# Shaping a minibinder for a Nocardia methyltransferase

The starting design is a 63-residue minibinder that lays four strands against a largely helical surface of its target, a class I SAM-dependent methyltransferase from Nocardia.

Target sequence: MVDVRQVWQNPMFGAVGARIYDAVLDRPSIARPVGRALWGCDTDRMYAAMDVVNRISEGASILDLPVGGGVTLRRLDPYQKVRYVAADISDHQLGAARRVAERNGLSEIEYVRADVVELPFADAEFDLVVTFAGLHCMPEPGAAIVSLARVLRPGGSMVGSCVVSGVAARYDRQIQALGEVGVFGPPCTADELLGWLDAAGLSRGDFYCNGSVAQFVAMKR

Starting binder: HDQKLLLFLEGYYDDDGERYRITVYLYIYYDDDGQLVAKPVIRVYNSDGNVINEYIIYMFESN

Predicted structure:
């Protein structure tokens, strides 16, 4: 059975995945029509959610996992005085994220290669965890949410997105096709995602489906 | 180099009363050094079936 973590960790697949991710999401003129056609998604609502990284107190700690090609990271205001940890299982993705940070004048980013189910962080280490467009690529997204919740401090927030099944048959075909080539992990519905957030001890903030992209805010008590 | 189609995606969206079709073709091949090279090709079609945008991305092996 193909392990989807190996897809992102394999140098060949990691390089392809990182570049496709960068090329599409870095180019809103491409991302907007592709998101609408494949997912029914208004991509600008996902970009806007990423701006949460600029709405947190100075001195706060942020975990961005998976950082991917740095789509969220590039939105960080270089004057923002935060600890930003960019984590991914793929060294190729971390390399791409580092290049993004350098181009945007972000000089104090920590880069960590990490498997989400074996995070090298203490309990309650982060004020904010962002996890955009990564959960649907993981083999066990429920376990990933539990692991991310562990490193989130009480009173902290998890903000993210996940491609979910069950919204429309035409979008589910894309999810199936990506799963068959190992880019996506096992599909989940919005209700399953909500169940995992609840089981991880997170209180639900905003949760809505932007086409097949579920966007959420969840808080650790 | 014999390229292979790894992935094909297709979708539609409506804008201003016109339906657009989007295709994504991910071609892969191994170069002479055995390195994986990927070529995603994204096309946008208007309602008449004409390609109105095309994006070809050449992915090279790199750090």
């Amino acid at each position: 059975m193909v392990d989807v973590r190996q897809v992102w960790q394999n140098p060949m697949f990691g390089a392809v995945g990182a570049r496709i991710y960068d090329a599409v999401l870095d180019r809103p003129s491409i991302a907007r029509p592709v998101g609408r056609a494949l997912w029914g998604c208004d991509t600008d609502r996902m970009y806007a959610a990423m701006d949460v990284v600029n709405r947190i107190s100075e001195g706060a700690s942020i975990l961005d996992l998976p950082v991917g090609g740095g789509v969220t990271l590039r939105r960080l205001d270089p004057y923002q005085k935060v600890r930003y940890v960019a984590a991914d299982i793929s060294d190729h993705q971390l390399g791409a994220a580092r290049r993004v940070a350098e181009r945007n004048g972000l000089s104090e980013i920590e880069y960590v290669r990490a498997d989400v189910v074996e995070l090298p962080f203490a309990d309650a280490e982060f004020d904010l965890v962002v996890t955009f467009a990564g959960l649907h690529c993981m083999p066990e997204p429920g376990a990933a949410i539990v692991s991310l919740a562990r490193v989130l401090r009480p009173g902290g927030s998890m903000v993210g997105s996940c491609v979910v099944s069950g919204v429309a048959a035409r979008y589910d075909r894309q999810i199936q096709a990506l799963g068959e080539v190992g880019v996506f992990g096992p599909p989940c519905t919005a209700d399953e995602l909500l169940g995992w957030l609840d089981a991880a001890g997170l209180s639900r903030g905003d949760f809505y489906c932007n086409g097949s992209v579920a966007q959420f805010v969840a808080m650790k008590r | 180099h014999d390229q292979k189609l790894l992935l094909f995606l297709e979708g539609y969206y409506d804008d201003d009363g016109e339906r657009y079709r989007i295709t994504v073709y991910l071609y892969i091949y191994y170069d002479d050094d055995g390195q994986l090279v990927a070529k995603p090709v994204i096309r946008v079609y208007n309602s008449d079936g004409n390609v109105i945008n095309e994006y070809i991305i050449y992915m090279f092996e790199s750090n």

Target residues are always marked as such; all others are the binder's. On strand 1, L7 and L9 rest against target L178, and E10 forms a backbone hydrogen bond with target Q174. Y13 and strand 2's I22 cover target P33 and A37, while strands 3 and 4 follow the target from M12 to I30.

All structures and outcomes here are computed predictions, unverified by experiment. Each round mutates the baseline, the best design so far, and mutations carry forward only where stated.

## Round 1

Do E10W and G11K make this a weaker binder?

Prediction: Yes, far weaker.

In the baseline, E10 bonds to target Q174, and G11 grazes target A37, L38 and Q174. The variant cannot be placed reliably. Glycine has no side chain, so lysine may crowd this stretch of strand 1, though the bulky tryptophan could also be responsible.

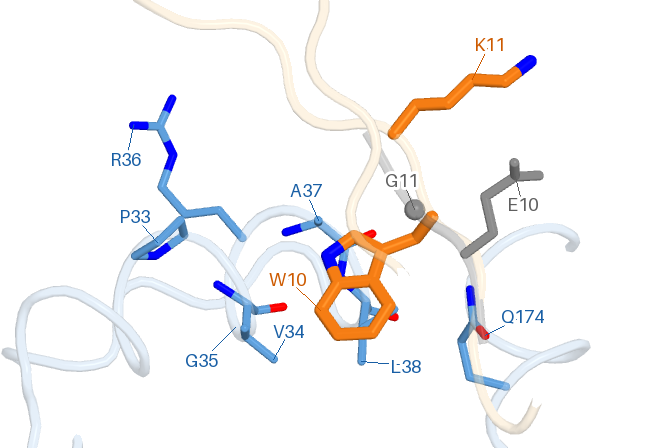
E10W and G11K laid onto the baseline pose near target A37, L38 and Q174, with old side chains gray, new ones orange and target residues blue. Only one of the repeated predictions is pictured each time, with dashes for its possible hydrogen bonds; the description keeps to bonds found in a majority of the models.

## Round 2

Where does N63D stand against the baseline in binding?

Prediction: Ahead of it.

The terminal asparagine only brushes target R99, whereas aspartate makes a backbone hydrogen bond with target H92. Elsewhere, L7 gains target V181, and I28 gains target V2 and V7. Anchoring the tail may help seat the sheet. N63D carries forward.

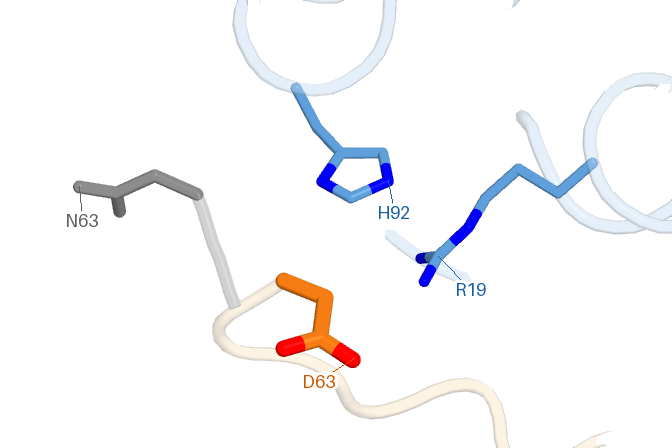
N63D with target R19 and H92.

## Round 3

Is binding gained or reduced with Y12I, Y30F and F60I?

Prediction: Greatly reduced.

Position 12 stays peripheral, but position 30, stripped of its hydroxyl, leaves target V2. I60 gains a backbone hydrogen bond with target R19, yet the binder shifts, and I28 and L36 lose contacts. No single mutation can be blamed.

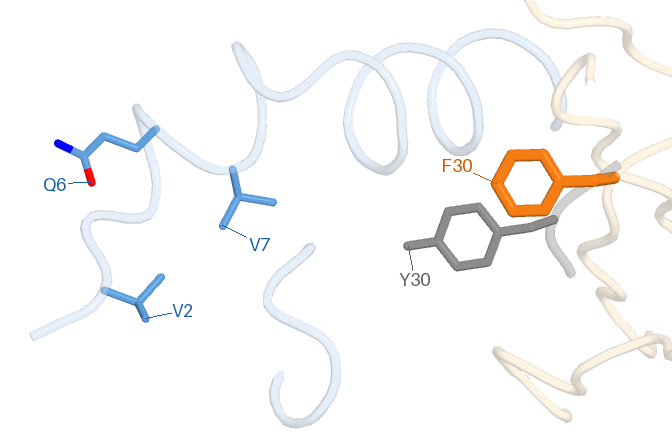
Y30F with target V2, Q6 and V7.

## Round 4

What is the binding outcome of G11D, L26F and Y55F?

Prediction: A large reduction.

G11 lies near target A37, L26 near target I20, and Y55 hydrogen-bonds to the backbone of target A23. No dependable pose emerges for the variant. Added charge, added bulk or the missing hydroxyl could each contribute.

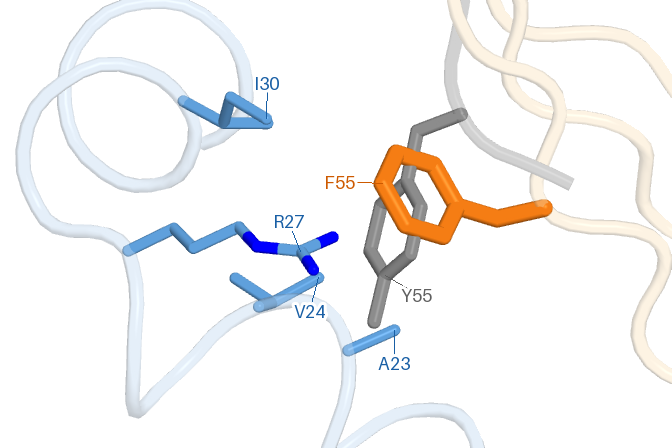
Y55F with target A23, V24, R27 and I30.

## Round 5

In what direction, if any, do I22E and I57V move binding?

Prediction: Sharply downward.

I22 sits on target P33, V34 and A37, and I57 on target A23. The variant's placement is uncertain. Burying a carboxylate on that nonpolar patch is probably costly, and the shorter valine may loosen strand 4's contact.

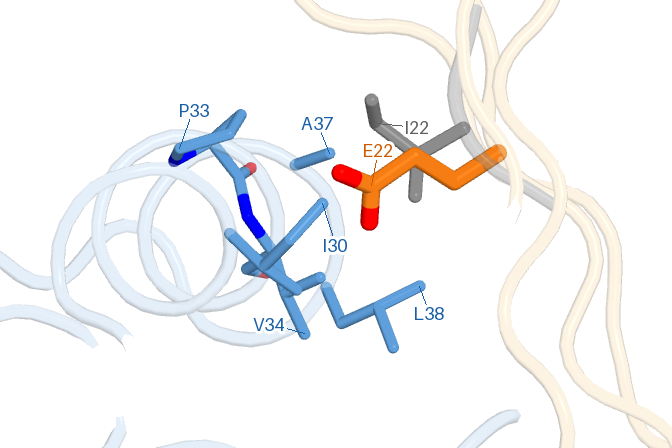
I22E laid onto the baseline pose near target P33, V34 and A37.

## Round 6

Is binding lost with Y13Q, L26V and I28W?

Prediction: Yes, it declines steeply.

Y13 covers target P33, R36 and A37; on strand 2, L26 skims target I20, and I28 meets target V2 and V7. The variant finds no convincing fit, perhaps because glutamine lacks the ring's broad face or tryptophan needs too much room.

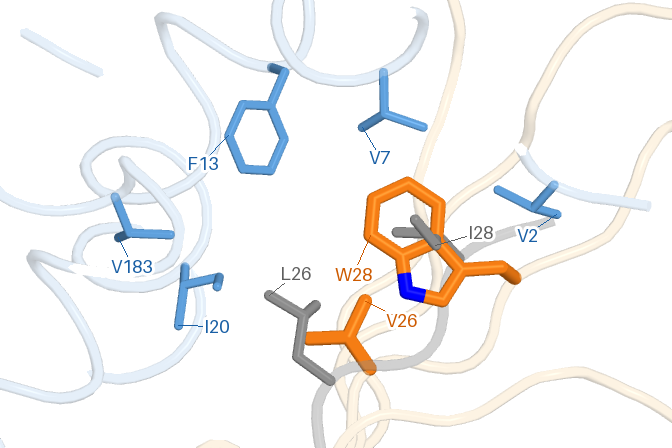
I28W and L26V laid onto the baseline pose near target V2, V7, F13 and I20.

## Round 7

Does Y55F alone weaken binding?

Prediction: Yes, severely.

Phenylalanine still lies against target R27 and I30, but loses both the hydrogen bond and the packing with target A23. In this setting, the hydroxyl appears to hold strand 4 against that part of the helix.

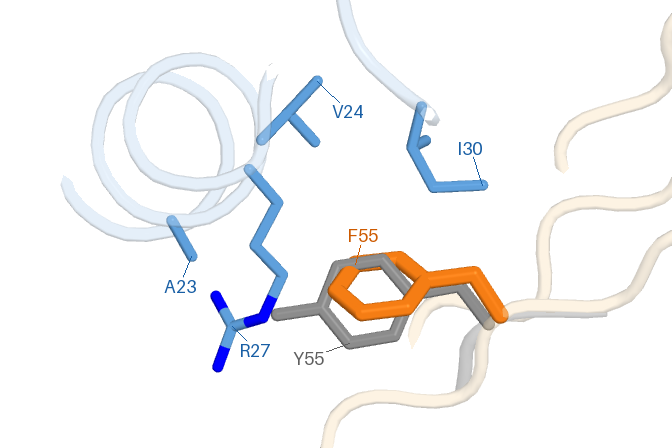
Y55F with target A23, V24, R27 and I30.

## Round 8

Where does L7Y stand relative to the baseline?

Prediction: Far behind.

Leucine on strand 1 nestles against target A177, L178 and V181. Tyrosine trades target A177 for target V183, suggesting that its longer, polar-tipped ring fits this nonpolar patch less well.

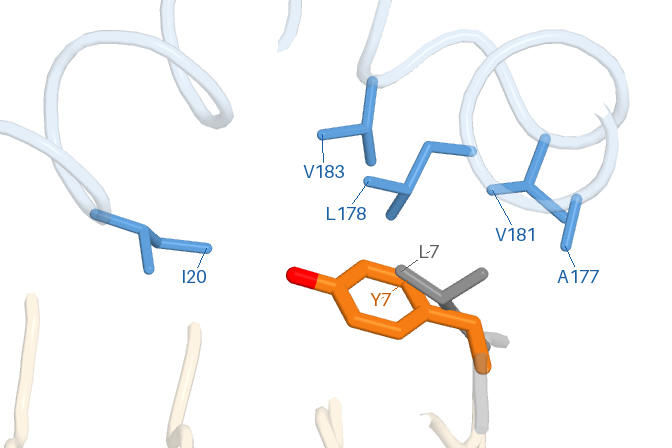
L7Y with target A177, L178, V181 and V183.

## Round 9

Is binding gained or reduced with K4S, L36I and D63T?

Prediction: Much reduced.

Serine gives up K4's contact with target V4. Isoleucine on strand 3 leaves target N10 and M12 and merely grazes target V7. Threonine loses the bond to target H92, and I42 also slips off target I30. These losses may add up.

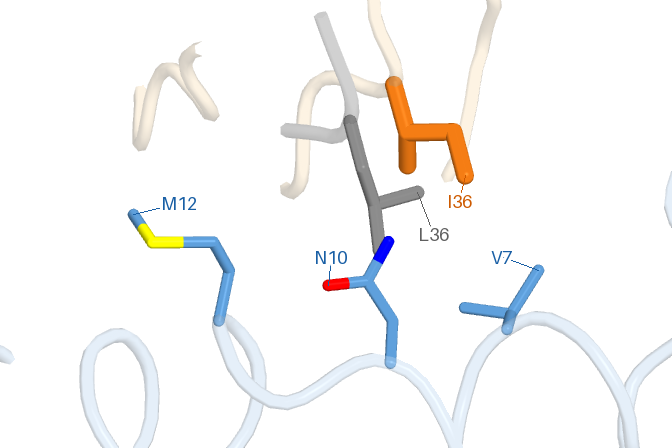
L36I with target V7, N10 and M12.

## Round 10

What does Y30M do to binding?

Prediction: It reduces it.

Tyrosine on strand 2 leans on target V2, while flexible methionine finds no lasting partner. E61 gains target M12, but I28, L36 and Y55 all shed contacts, so the cost may be spread across the sheet.

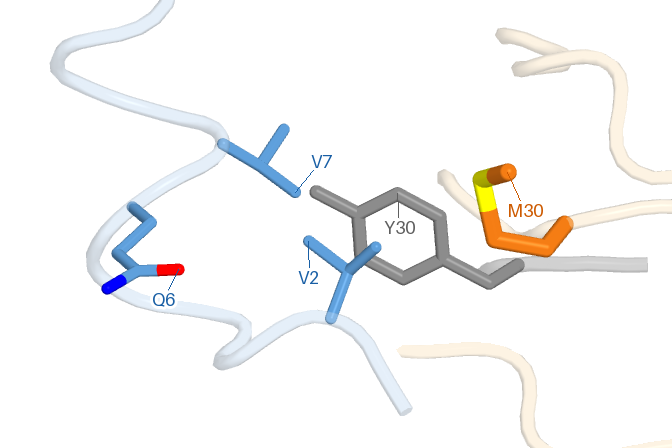
Y30M with target V2, Q6 and V7.

## Round 11

Which way, if any, do D2W, L6M and Y13L move binding?

Prediction: Far downward.

D2 is a peripheral loop residue, but L6 engages target V4, F13 and V181, and Y13 covers target P33, R36 and A37. Disturbing both strand 1 patches is a plausible cause, though there is no trustworthy pose to confirm it.

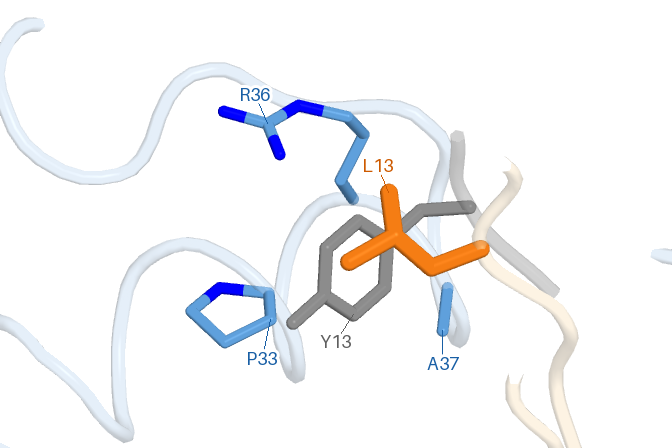
Y13L with target P33, R36 and A37.

## Round 12

Is binding lost with Y29D and F60M?

Prediction: Yes, it falls heavily.

Position 29 loses a glancing contact with target V2, and position 60 stays marginal beside target R19. These small changes do not explain the drop. Contacts lost by I28, Y30 and E61 suggest an indirect effect, perhaps because aspartate suits strands poorly.

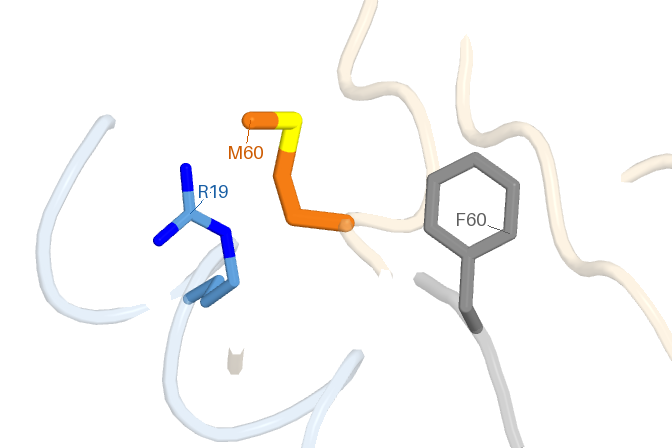
F60M near target R19, with the old binder laid onto the new pose.

## Round 13

Does A38I make this a weaker binder?

Prediction: Yes, much weaker.

Alanine on strand 3 scarcely reaches target M12 and V16; isoleucine presses on both and on target F13. However, L6 loses target V181, and Y55 loses target R27. The larger side chain may prop the sheet away from the target.

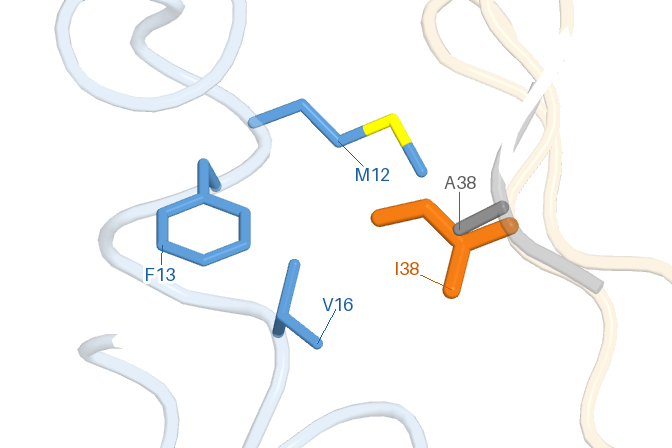
A38I with target M12, F13 and V16.

## Round 14

Where does the variant with D15E, Y55F and F60R stand?

Prediction: Ahead of the baseline.

D15 has no stable partner, but the longer glutamate forms a salt bridge with target R36. Backbone hydrogen bonds appear between R60 and target R19, Y12 and target R170, and D14 and target R36, while I28 and Y30 leave target V2.

F55 loses its hydrogen bond but, unlike in round 7, keeps its packing with target A23 and adds target V24. Since Y55F alone is harmful, one or both companions probably compensate. All three carry forward.

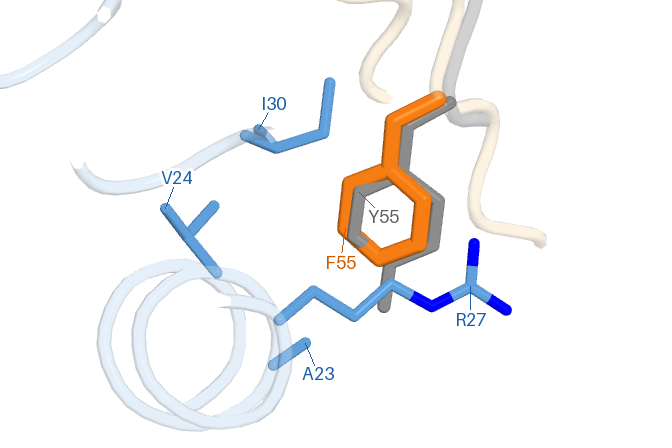
Y55F with target A23, V24, R27 and I30.

## Round 15

Is binding gained or reduced with I22V and I28A?

Prediction: Gained.

Both mutations trim strand 2. Valine keeps target P33 and A37 and adds target V34, staying nonpolar unlike round 5's glutamate. Alanine eases off target V7, which L36 now reaches. Less bulk may let the sheet settle, though neither mutation is tested alone. Both carry forward.

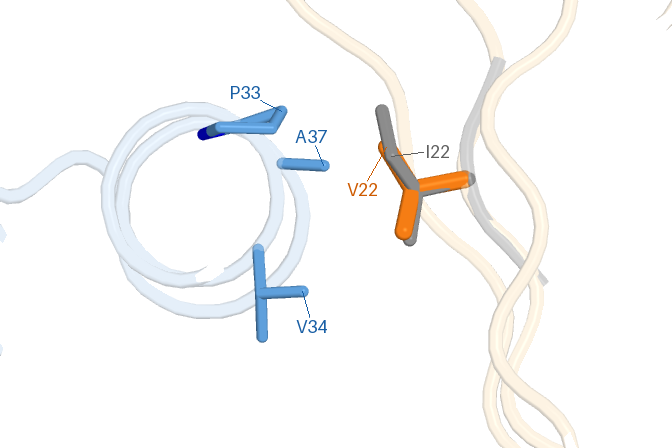
I22V with target P33, V34 and A37.

## Round 16

What is the binding outcome of D14E, P40V and F55M?

Prediction: No meaningful shift.

Valine replaces proline against target I20, and methionine keeps phenylalanine's partners, target A23, V24, R27 and I30. Positions 12 and 14 lose their backbone hydrogen bonds and L6 loses packing, possibly offset by L9 meeting target Q174 and E61 meeting target N10. The baseline stays.

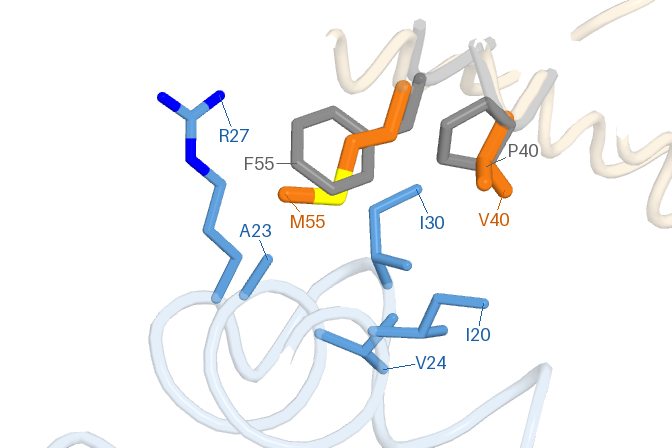
F55M and P40V with target I20, A23, V24, R27 and I30.

## Round 17

In what direction, if any, does Y13W move binding?

Prediction: It stays about level.

Tryptophan covers target P33, R36 and A37 as tyrosine does, so either ring seems to serve. A new hydrogen bond between the backbones of Y12 and target A37 brings no clear benefit. The baseline stays.

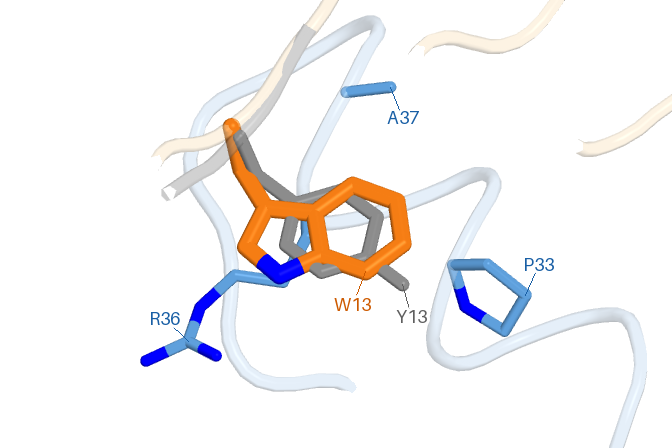
Y13W with target P33, R36 and A37.

## The best design and what this target wants

The round 15 design ranks best, with predicted binding far better than the start. It carries D15E, I22V, I28A, Y55F, F60R and N63D.

Final binder: HDQKLLLFLEGYYDEDGERYRVTVYLYAYYDDDGQLVAKPVIRVYNSDGNVINEFIIYMRESD

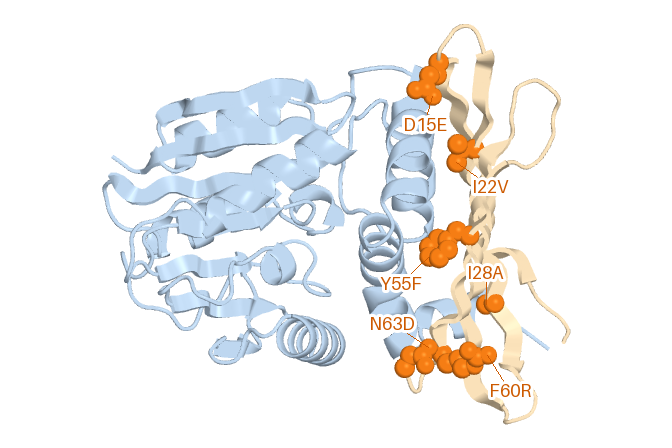
The final complex, with the target pale blue, the binder pale orange and side chains that differ from the start as orange spheres.

The predictions favor a nonpolar sheet face with closely matched side-chain sizes. That means leucine at 7 and 9 for the target helix around L178, an aromatic ring at 13 and valine at 22 for target P33 and A37, leucine at 36 for target M12, and alanine at 28 and 38. Position 55 does best when it reaches target A23, through tyrosine or, with suitable accompanying mutations, phenylalanine or methionine.

At the edges, they favor polar anchors: glutamate at 15 for target R36, aspartate at 63 near target H92, and backbone hydrogen bonds along strand 1. They disfavor extra bulk at 7 or 38, methionine at 30, and removing Y55's hydroxyl on its own. Charge at 11, 22 or 29 also looks risky, although that evidence comes only from combined mutations.